The starting design is a 126-residue nanobody directed at an SRPBCC domain-containing protein from Alphaproteobacteria, and it sits on the target mainly through its CDR3 loop. All structures here are computed models, and every effect on binding is a prediction drawn from them, not a measurement.

Target sequence: MTDIRKIENPFFVKVERDFDASVETVFDAWLDGKNVGNWLFATPDGIMKEVDVDPREGGRFIIGEQRGEEYARHVGRYHLIDKPKKIIFSYYYETGDEDELESNVVIEFKATEQGCSIILTHEMDDVYAEYEESAINGWTMIFDGLDAIL

Starting design: QVQLVESGGGLVQAGDSLRLSCAASGRLSGNVRVGWFRQALGKEREFVAVIRWRRGRTYYTDSVKGRFTISRDNAKNTVYLQMNSLKPEDTAVYYCARWIDVRDPLFRDGPDYIYWGQGTQVTVSS

Here is the predicted structure of the unmutated complex.
């Protein structure tokens, strides 16, 4: 596990979701550079332009989607890849001259009778505390996309 | 909750200078924006100036460029608007505002959380 940047004033969002696919299948989907851009940080109206994933501890990812006139670029780094149990990555949203605050994402995978359960915990600067509901909705939409490809 | 308290307004003559202050009660960090808007009698509220907290970058409406300077004091959690070479056209109620320019589409349907002060009157006589 590589060093994770500490957030001095943290705020946490937790989202849980069940999938009808095996824990190994769901885990691997997060690291599959051929397909991850079809659901992770993807939007219904966007055109994915940049998917560059180095799926190893210390590896970097770039996921860039054209959304009308705006280019949405998520830049991240894997800190832990503990197959099939846990992934930790950090990312920021690239906004030209000024980057948004970097956040940490912890994904825990558990085998279930029906397939797999994910618990995702998103640690952000507490200036985002008022956006809790929006973050939950955002991850839920991303999980709907994941479910559609499984 | 964020509260903003403006001060420093008043009556001045054309050509004078005036300094407005905006003290914030909430933490100002990262991608937070603090800015000034103004509303003249019978007109819509208009943007004047903004400071981005992380790097201190500033932006101004054209009519105030070169005359107004927005700045910050991190220790006092306070933003200032230095207004030089004031004109009668600058007469307005000046409002401090604080928001986050949330661009990450993870928050795509989030509401705008813009906090406004109650305003301070600036009157510039000819």
């Amino acid at each position: 596990m590589t060093d994770i940047r500490k957030i001095e004033n943290p705020f946490f969002v937790k989202v849980e979701r069940d999938f009808d696919a095996s824990v190994e299948t769901v885990f691997d989907a997060w690291l599959d550079g051929k397909n991850v851009g079809n659901w992770l940080f993807a939007t219904p109206d966007g055109i994915m332009k940049e998917v560059d994933v180095d799926p190893r501890e210390g590896g970097r990812f770039i996921i860039g989607e054209q959304r009308g006139e705006e280019y949405a670029r998520h830049v991240g780094r894997y800190h832990l890849i503990d197959k099939p149990k846990k992934i930790i990555f950090s990312y920021y949203y690239e906004t030209g001259d000024e980057d948004e605050l970097e956040s940490n994402v912890v994904i825990e995978f558990k085998a279930t009778e029906q397939g797999c359960s994910i618990i995702l915990t998103h640690e952000m600067d507490d200036v985002y505390a008022e956006y809790e509901e929006s973050a939950i909705n955002g991850w839920t939409m991303i999980f709907d996309g994941l479910d559609a490809i499984l | 909750q964020v509260q903003l308290v403006e001060s420093g307004g008043g009556l001045v003559q054309a050509g004078d200078s005036l300094r407005l202050s905006c003290a914030a009660s909430g933490r100002l960090s990262g991608n937070v924006r603090v800015g000034w808007f103004r509303q003249a009698l019978g007109k819509e509220r208009e943007f004047v100036a903004v400071i981005r907290w992380r790097r201190g970058r500033t932006y101004y409406t054209d009519s105030v460029k070169g005359r107004f300077t927005i700045s910050r004091d991190n220790a006092k959690n306070t933003v200032y608007l230095q207004m030089n070479s004031l004109k009668p056209e600058d007469t307005a109620v000046y409002y401090c505002a604080r928001w986050i320019d949330v661009r990450d589409p993870l928050f795509r349907d989030g509401p705008d959380y813009i906090y406004w002060g109650q305003g301070t009157q600036v009157t510039v006589s000819s």

Numbering is sequential along each chain, not by an antibody scheme, and residues belong to the binder unless assigned to the target. In CDR3, Asp104 hydrogen-bonds to His74 and Tyr91 on the target's strands, Leu106 rests against its helical Gly138 and Trp139, and Phe107 lies among its Met124, Tyr128, Tyr131, Ser134 and Ala135. Arginines in CDR1 and CDR2 form salt bridges with target Glu98, Asp125 and Asp126. Each candidate is built on the best design so far, and its replacements carry forward only if predicted binding improves.

Applied to the starting design, lysine in place of Tyr113 in CDR3 is predicted to benefit binding. The tyrosine lies against target Glu130 and Tyr131 and hydrogen-bonds to the glutamate's backbone, whereas the lysine has no lasting partner. Hydrogen bonds appear elsewhere, from Ser29 to target Asp125 and from the Pro111 backbone to target Tyr131. The gain may come from this resettling, or from added positive charge near an acidic surface. Lys113 is carried forward.

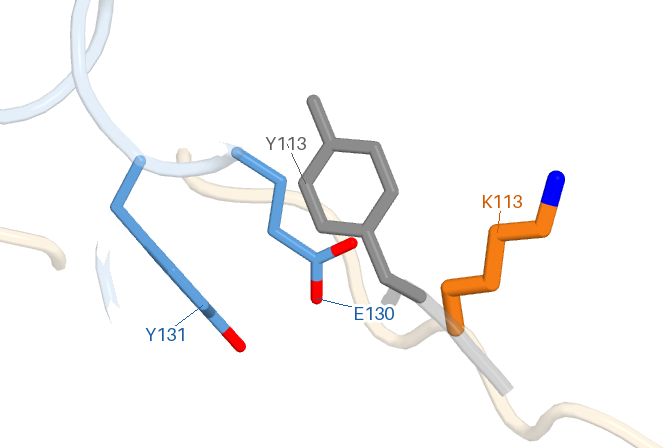
Lysine (orange) in place of Tyr113 (gray), with target Glu130 and Tyr131 in blue. These views use one predicted model apiece and draw its polar contacts as dashes; some don't hold up in repeat predictions, and the text doesn't count them.

If isoleucine is put in place of Arg52 in CDR2 and leucine in place of Val102 in CDR3, the nanobody is expected to bind better. Position 52 trades a salt bridge with target Glu98 for packing against target Asp99. Leu102 keeps the valine's contacts with target Tyr128 and Tyr131 and, being longer, also reaches target Glu100. Nearby, Arg55 gains a salt bridge to target Asp99, Arg54 meets target Leu101, and Asn31 meets target Glu100. Neither replacement can be credited alone, and both join Lys113 in the best design so far.

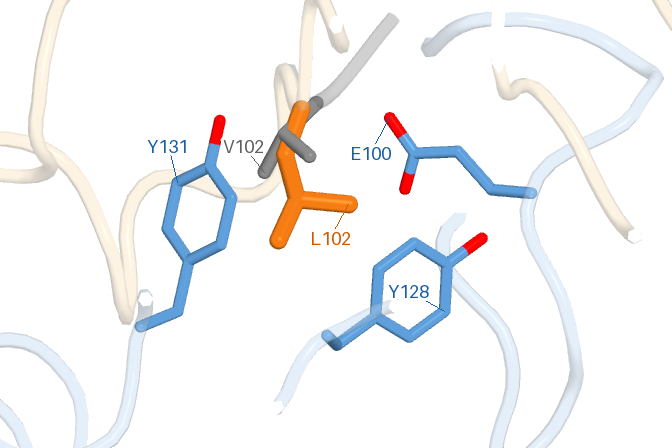
Leucine in place of Val102, with target Glu100, Tyr128 and Tyr131.

Predicted affinity with tryptophan in place of Leu106 in CDR3 stands far below that of the best design so far. The leucine fits against target Gly138 and Trp139. The larger indole leaves target Trp139 and spreads to target Phe41, Ala42, Met141 and Ile142. Meanwhile Asp104 loses its hydrogen bond to target Tyr91, and Phe107 parts from target Met124, suggesting that the extra bulk displaces its neighbors in the loop.

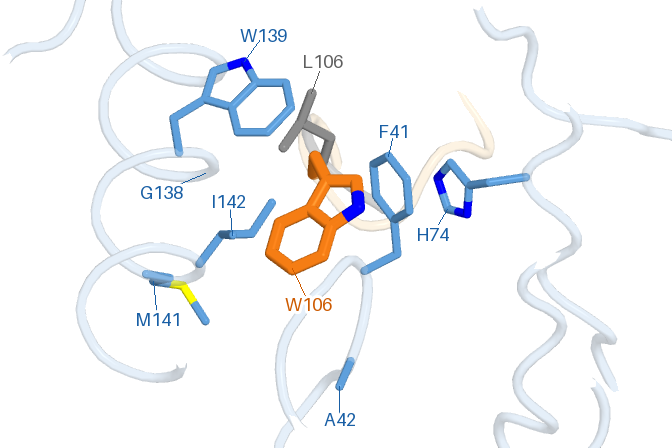
Tryptophan in place of Leu106, with target Phe41, Ala42, Gly138, Trp139, Met141 and Ile142.

With tryptophan in place of Pro111 in CDR3, the nanobody is predicted to bind much less tightly. The proline nestles against target Glu130 and Tyr131, but the tryptophan only grazes the tyrosine. The backbone hydrogen bond from Ile100 to target Tyr131 also disappears. Proline restricts the backbone, so the replacement may cost both a compact contact and a useful loop shape.

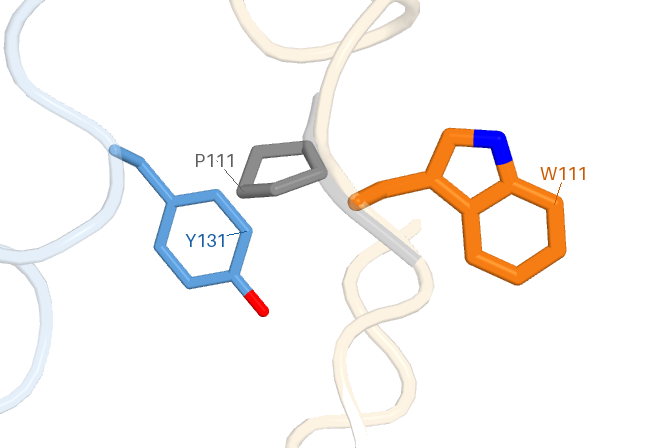
Tryptophan in place of Pro111, with target Tyr131 and the earlier binder laid onto the new pose.

A candidate with isoleucine in place of Pro111 is compared with the best design so far, and its modeled binding is judged worse. Isoleucine likewise gives up target Glu130 and merely brushes target Tyr131, and the Ile100 hydrogen bond is again lost. A smaller hydrophobic side chain appears less disruptive than tryptophan, yet still no substitute for the proline ring.

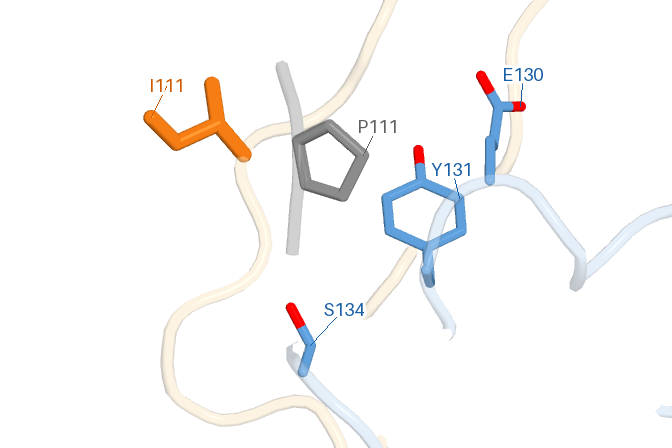
Isoleucine in place of Pro111, with target Glu130, Tyr131 and Ser134.

Alanine in place of Leu102 in CDR3 is predicted to be detrimental to binding. Of the leucine's target partners, Glu100, Tyr128 and Tyr131, the methyl group retains only Tyr131. The salt bridge from Arg55 to target Asp99 goes as well. Position 102 probably needs enough length to span the gap between the target's tyrosines and its acidic loop.

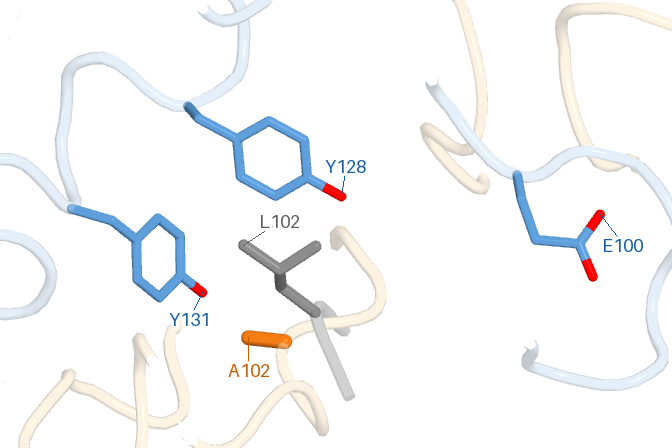
Alanine in place of Leu102, with target Glu100, Tyr128 and Tyr131.

If tryptophan is put in place of Asn31 in CDR1, binding is expected to be far worse. The asparagine tucks against target Asp97, Asp99 and Glu100, with a backbone-to-backbone hydrogen bond to that Asp99 and another hydrogen bond to target Tyr128. Tryptophan makes neither bond and lies instead against target Glu100, Leu101 and Asp125. This site seems to suit a small polar residue that lets the two backbones approach.

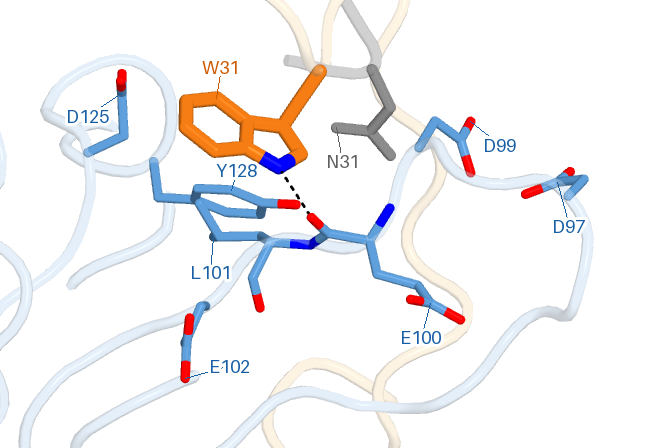
Tryptophan in place of Asn31, with target Asp97, Asp99, Glu100, Leu101, Asp125 and Tyr128.

Computed affinity with phenylalanine in place of Leu102 and tyrosine in place of Asp104, both in CDR3, stands about level with that of the best design so far. The pose shifts, and Phe102 keeps target Tyr128 and Tyr131 while exchanging target Glu100 for Met124, Ser134 and Ala135. Tyr104 gives up the aspartate's hydrogen bonds to target His74 and Tyr91, bonds to the backbone of target Leu101, and packs broadly among target residues including Tyr91, Tyr93 and His122. New aromatic packing may roughly offset the lost polar contacts. The pair is not carried forward.

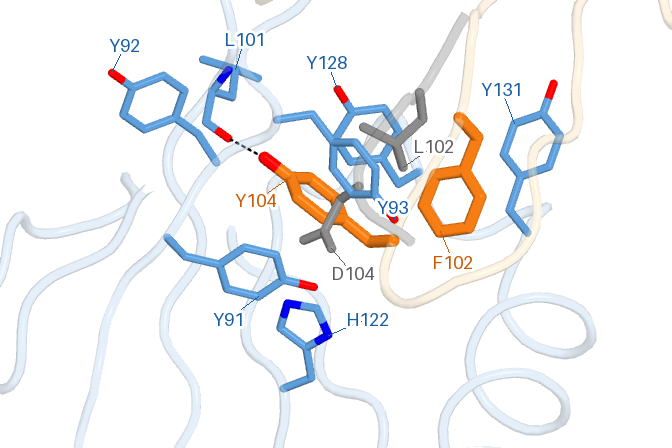
Phenylalanine in place of Leu102 and tyrosine in place of Asp104, with target Tyr91, Tyr93, His122, Tyr128 and Tyr131 and the earlier binder laid onto the new pose.

With lysine in place of Asp104 and valine in place of Phe107, both in CDR3, the nanobody is predicted to bind far less tightly. No reliable pose emerges, so new contacts cannot be described. The lysine reverses the charge facing target His74 and Tyr91, and the valine removes the ring lying between target Met124 and Tyr131. Either change, or both, could be responsible.

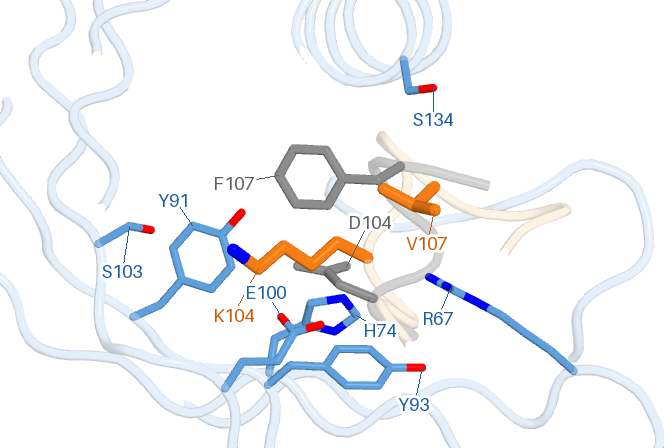
Lysine in place of Asp104 and valine in place of Phe107, with target Arg67, His74, Tyr91, Tyr93 and Ser134.

A candidate with tryptophan in place of Arg103 and glutamate in place of Pro105, both in CDR3, is judged far worse in modeled binding. Position 103 stays against target Tyr93, but its backbone hydrogen bond moves there from target Glu100. Glu105 forms a salt bridge with target Arg67 while losing the proline's contact with target Tyr93, and Ile100 comes away from target Tyr131. The new charge pair apparently cannot compensate for a rearranged loop, although the effects of the two replacements are not separable.

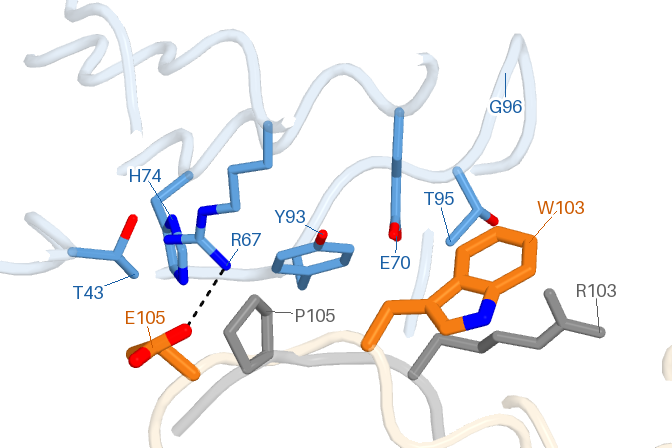
Tryptophan in place of Arg103 and glutamate in place of Pro105, with target Thr43, Arg67, Tyr93 and Thr95.

Applied together, tyrosine in place of Val32 in CDR1 and lysine in place of Arg55 in CDR2 are predicted to be strongly detrimental to binding. Tyr32 touches target Val127 just as the valine does. Lys55 keeps the positive charge but only skims the target's acidic loop, losing the salt bridge to target Asp99. Arginine's longer reach and broader charged group may matter here, though the tyrosine's bulk could also contribute.

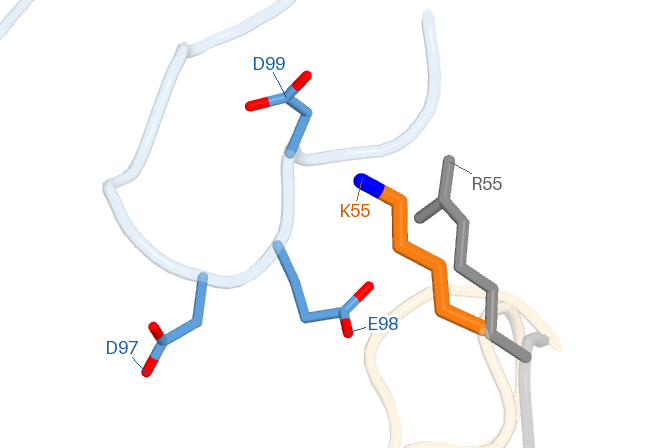
Lysine in place of Arg55, with target Asp97, Glu98 and Asp99.

If lysine in place of Arg55 is combined with leucine in place of Gly110 in CDR3, the nanobody is expected to bind much worse. The lysine holds no stable contact, so the bridge to target Asp99 is again absent. Leu110, like the glycine, scarcely reaches target Ser134, and it may restrict the loop's backbone. The shared loss points toward Arg55, but neither candidate isolates it.

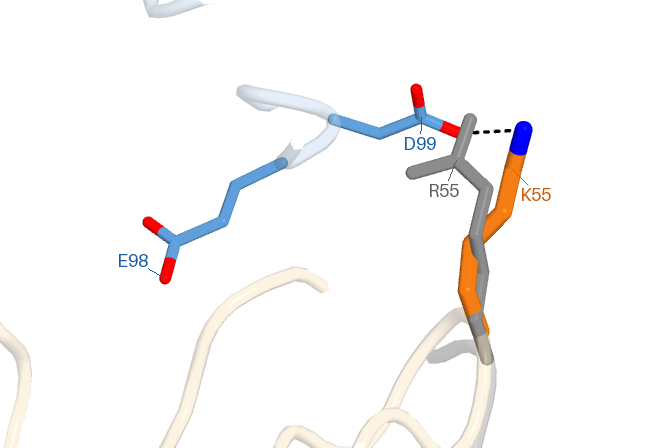
Lysine in place of Arg55, with target Glu98 and Asp99.

Predicted affinity with tyrosine in place of Pro111 in CDR3 stands far below that of the best design so far. The proline's packing against target Glu130 and Tyr131 vanishes, and the new tyrosine finds no steady partner. Asn31, Arg54 and Arg55 also lose contacts along the target's acidic loop, which suggests that a disturbance here spreads across the interface.

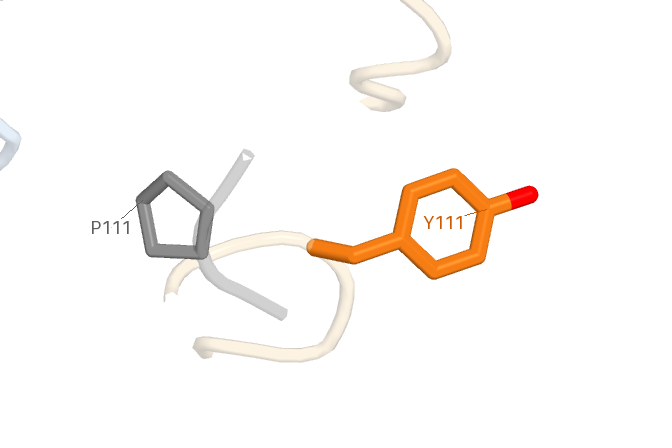
Tyrosine in place of Pro111, with the earlier binder laid onto the new pose.

With valine in place of Ile100 and threonine in place of Phe107, both in CDR3, the nanobody is predicted to bind far less tightly. Ile100 lies against target Tyr128 and Tyr131, and Phe107 against target Met124, Tyr131, Ser134 and Ala135. With both shortened, no dependable pose remains to explain the result. Both candidates lacking Phe107 behave this way, suggesting an anchoring role, though each carries a second replacement.

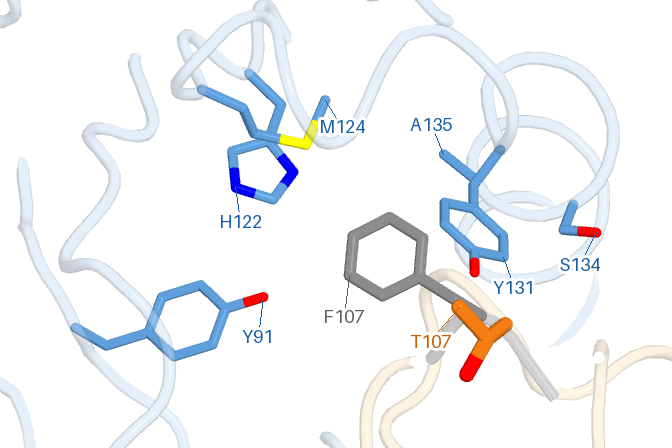
Threonine in place of Phe107, with target Met124, Tyr131, Ser134 and Ala135.

A candidate with glutamine in place of Leu102 in CDR3 is compared with the best design so far, and its modeled binding is judged worse. Where the leucine rests against target Glu100, Tyr128 and Tyr131, glutamine hydrogen-bonds to the glutamate and stays against target Tyr131 but loses target Tyr128. Arg55 also loses its salt bridge to target Asp99. Taken with the alanine result, this suggests that the position benefits from nonpolar bulk as well as length.

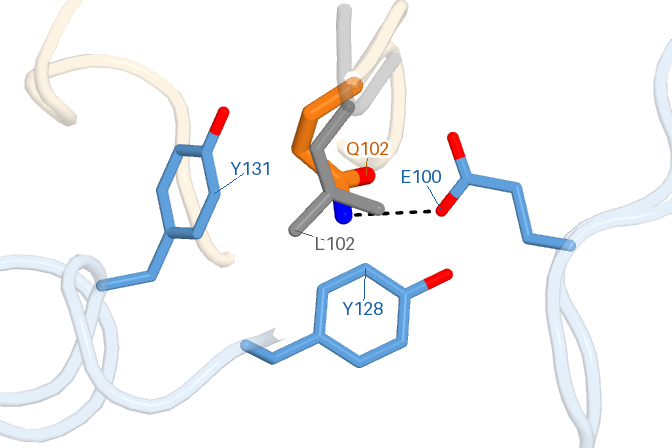
Glutamine in place of Leu102, with target Glu100, Tyr128 and Tyr131.

The best design overall carries isoleucine in place of Arg52, leucine in place of Val102 and lysine in place of Tyr113. It is predicted to bind far better than the start, and its interface is modeled with moderate confidence.

Final design: QVQLVESGGGLVQAGDSLRLSCAASGRLSGNVRVGWFRQALGKEREFVAVIIWRRGRTYYTDSVKGRFTISRDNAKNTVYLQMNSLKPEDTAVYYCARWIDLRDPLFRDGPDKIYWGQGTQVTVSS

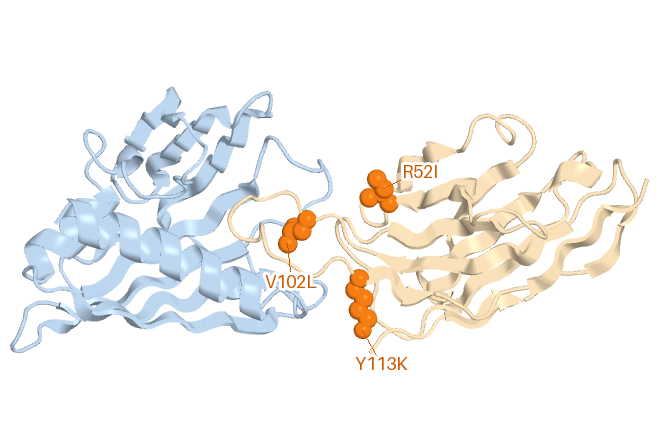
The final complex, with the target in pale blue, the binder in pale orange and the side chains that differ from the start as orange spheres.

The predictions favor a binder that meets the target's Tyr128, Tyr131 and adjoining helix with fitted hydrophobic side chains: leucine at 102 and 106, proline at 111 and probably Ile100 and Phe107. Along the target's acidic loop they favor a small hydrogen-bonding Asn31 and, less certainly, arginine at 55, while lysine is preferred to tyrosine at 113. Asp104 supplies hydrogen bonds to the target's strands, although tyrosine is tolerated there alongside Phe102. The predictions disfavor large aromatics at 31, 106 and 111, small or polar residues at 102, and changes that gain a local contact while loosening the hold on target Asp99, Glu100 and Tyr131.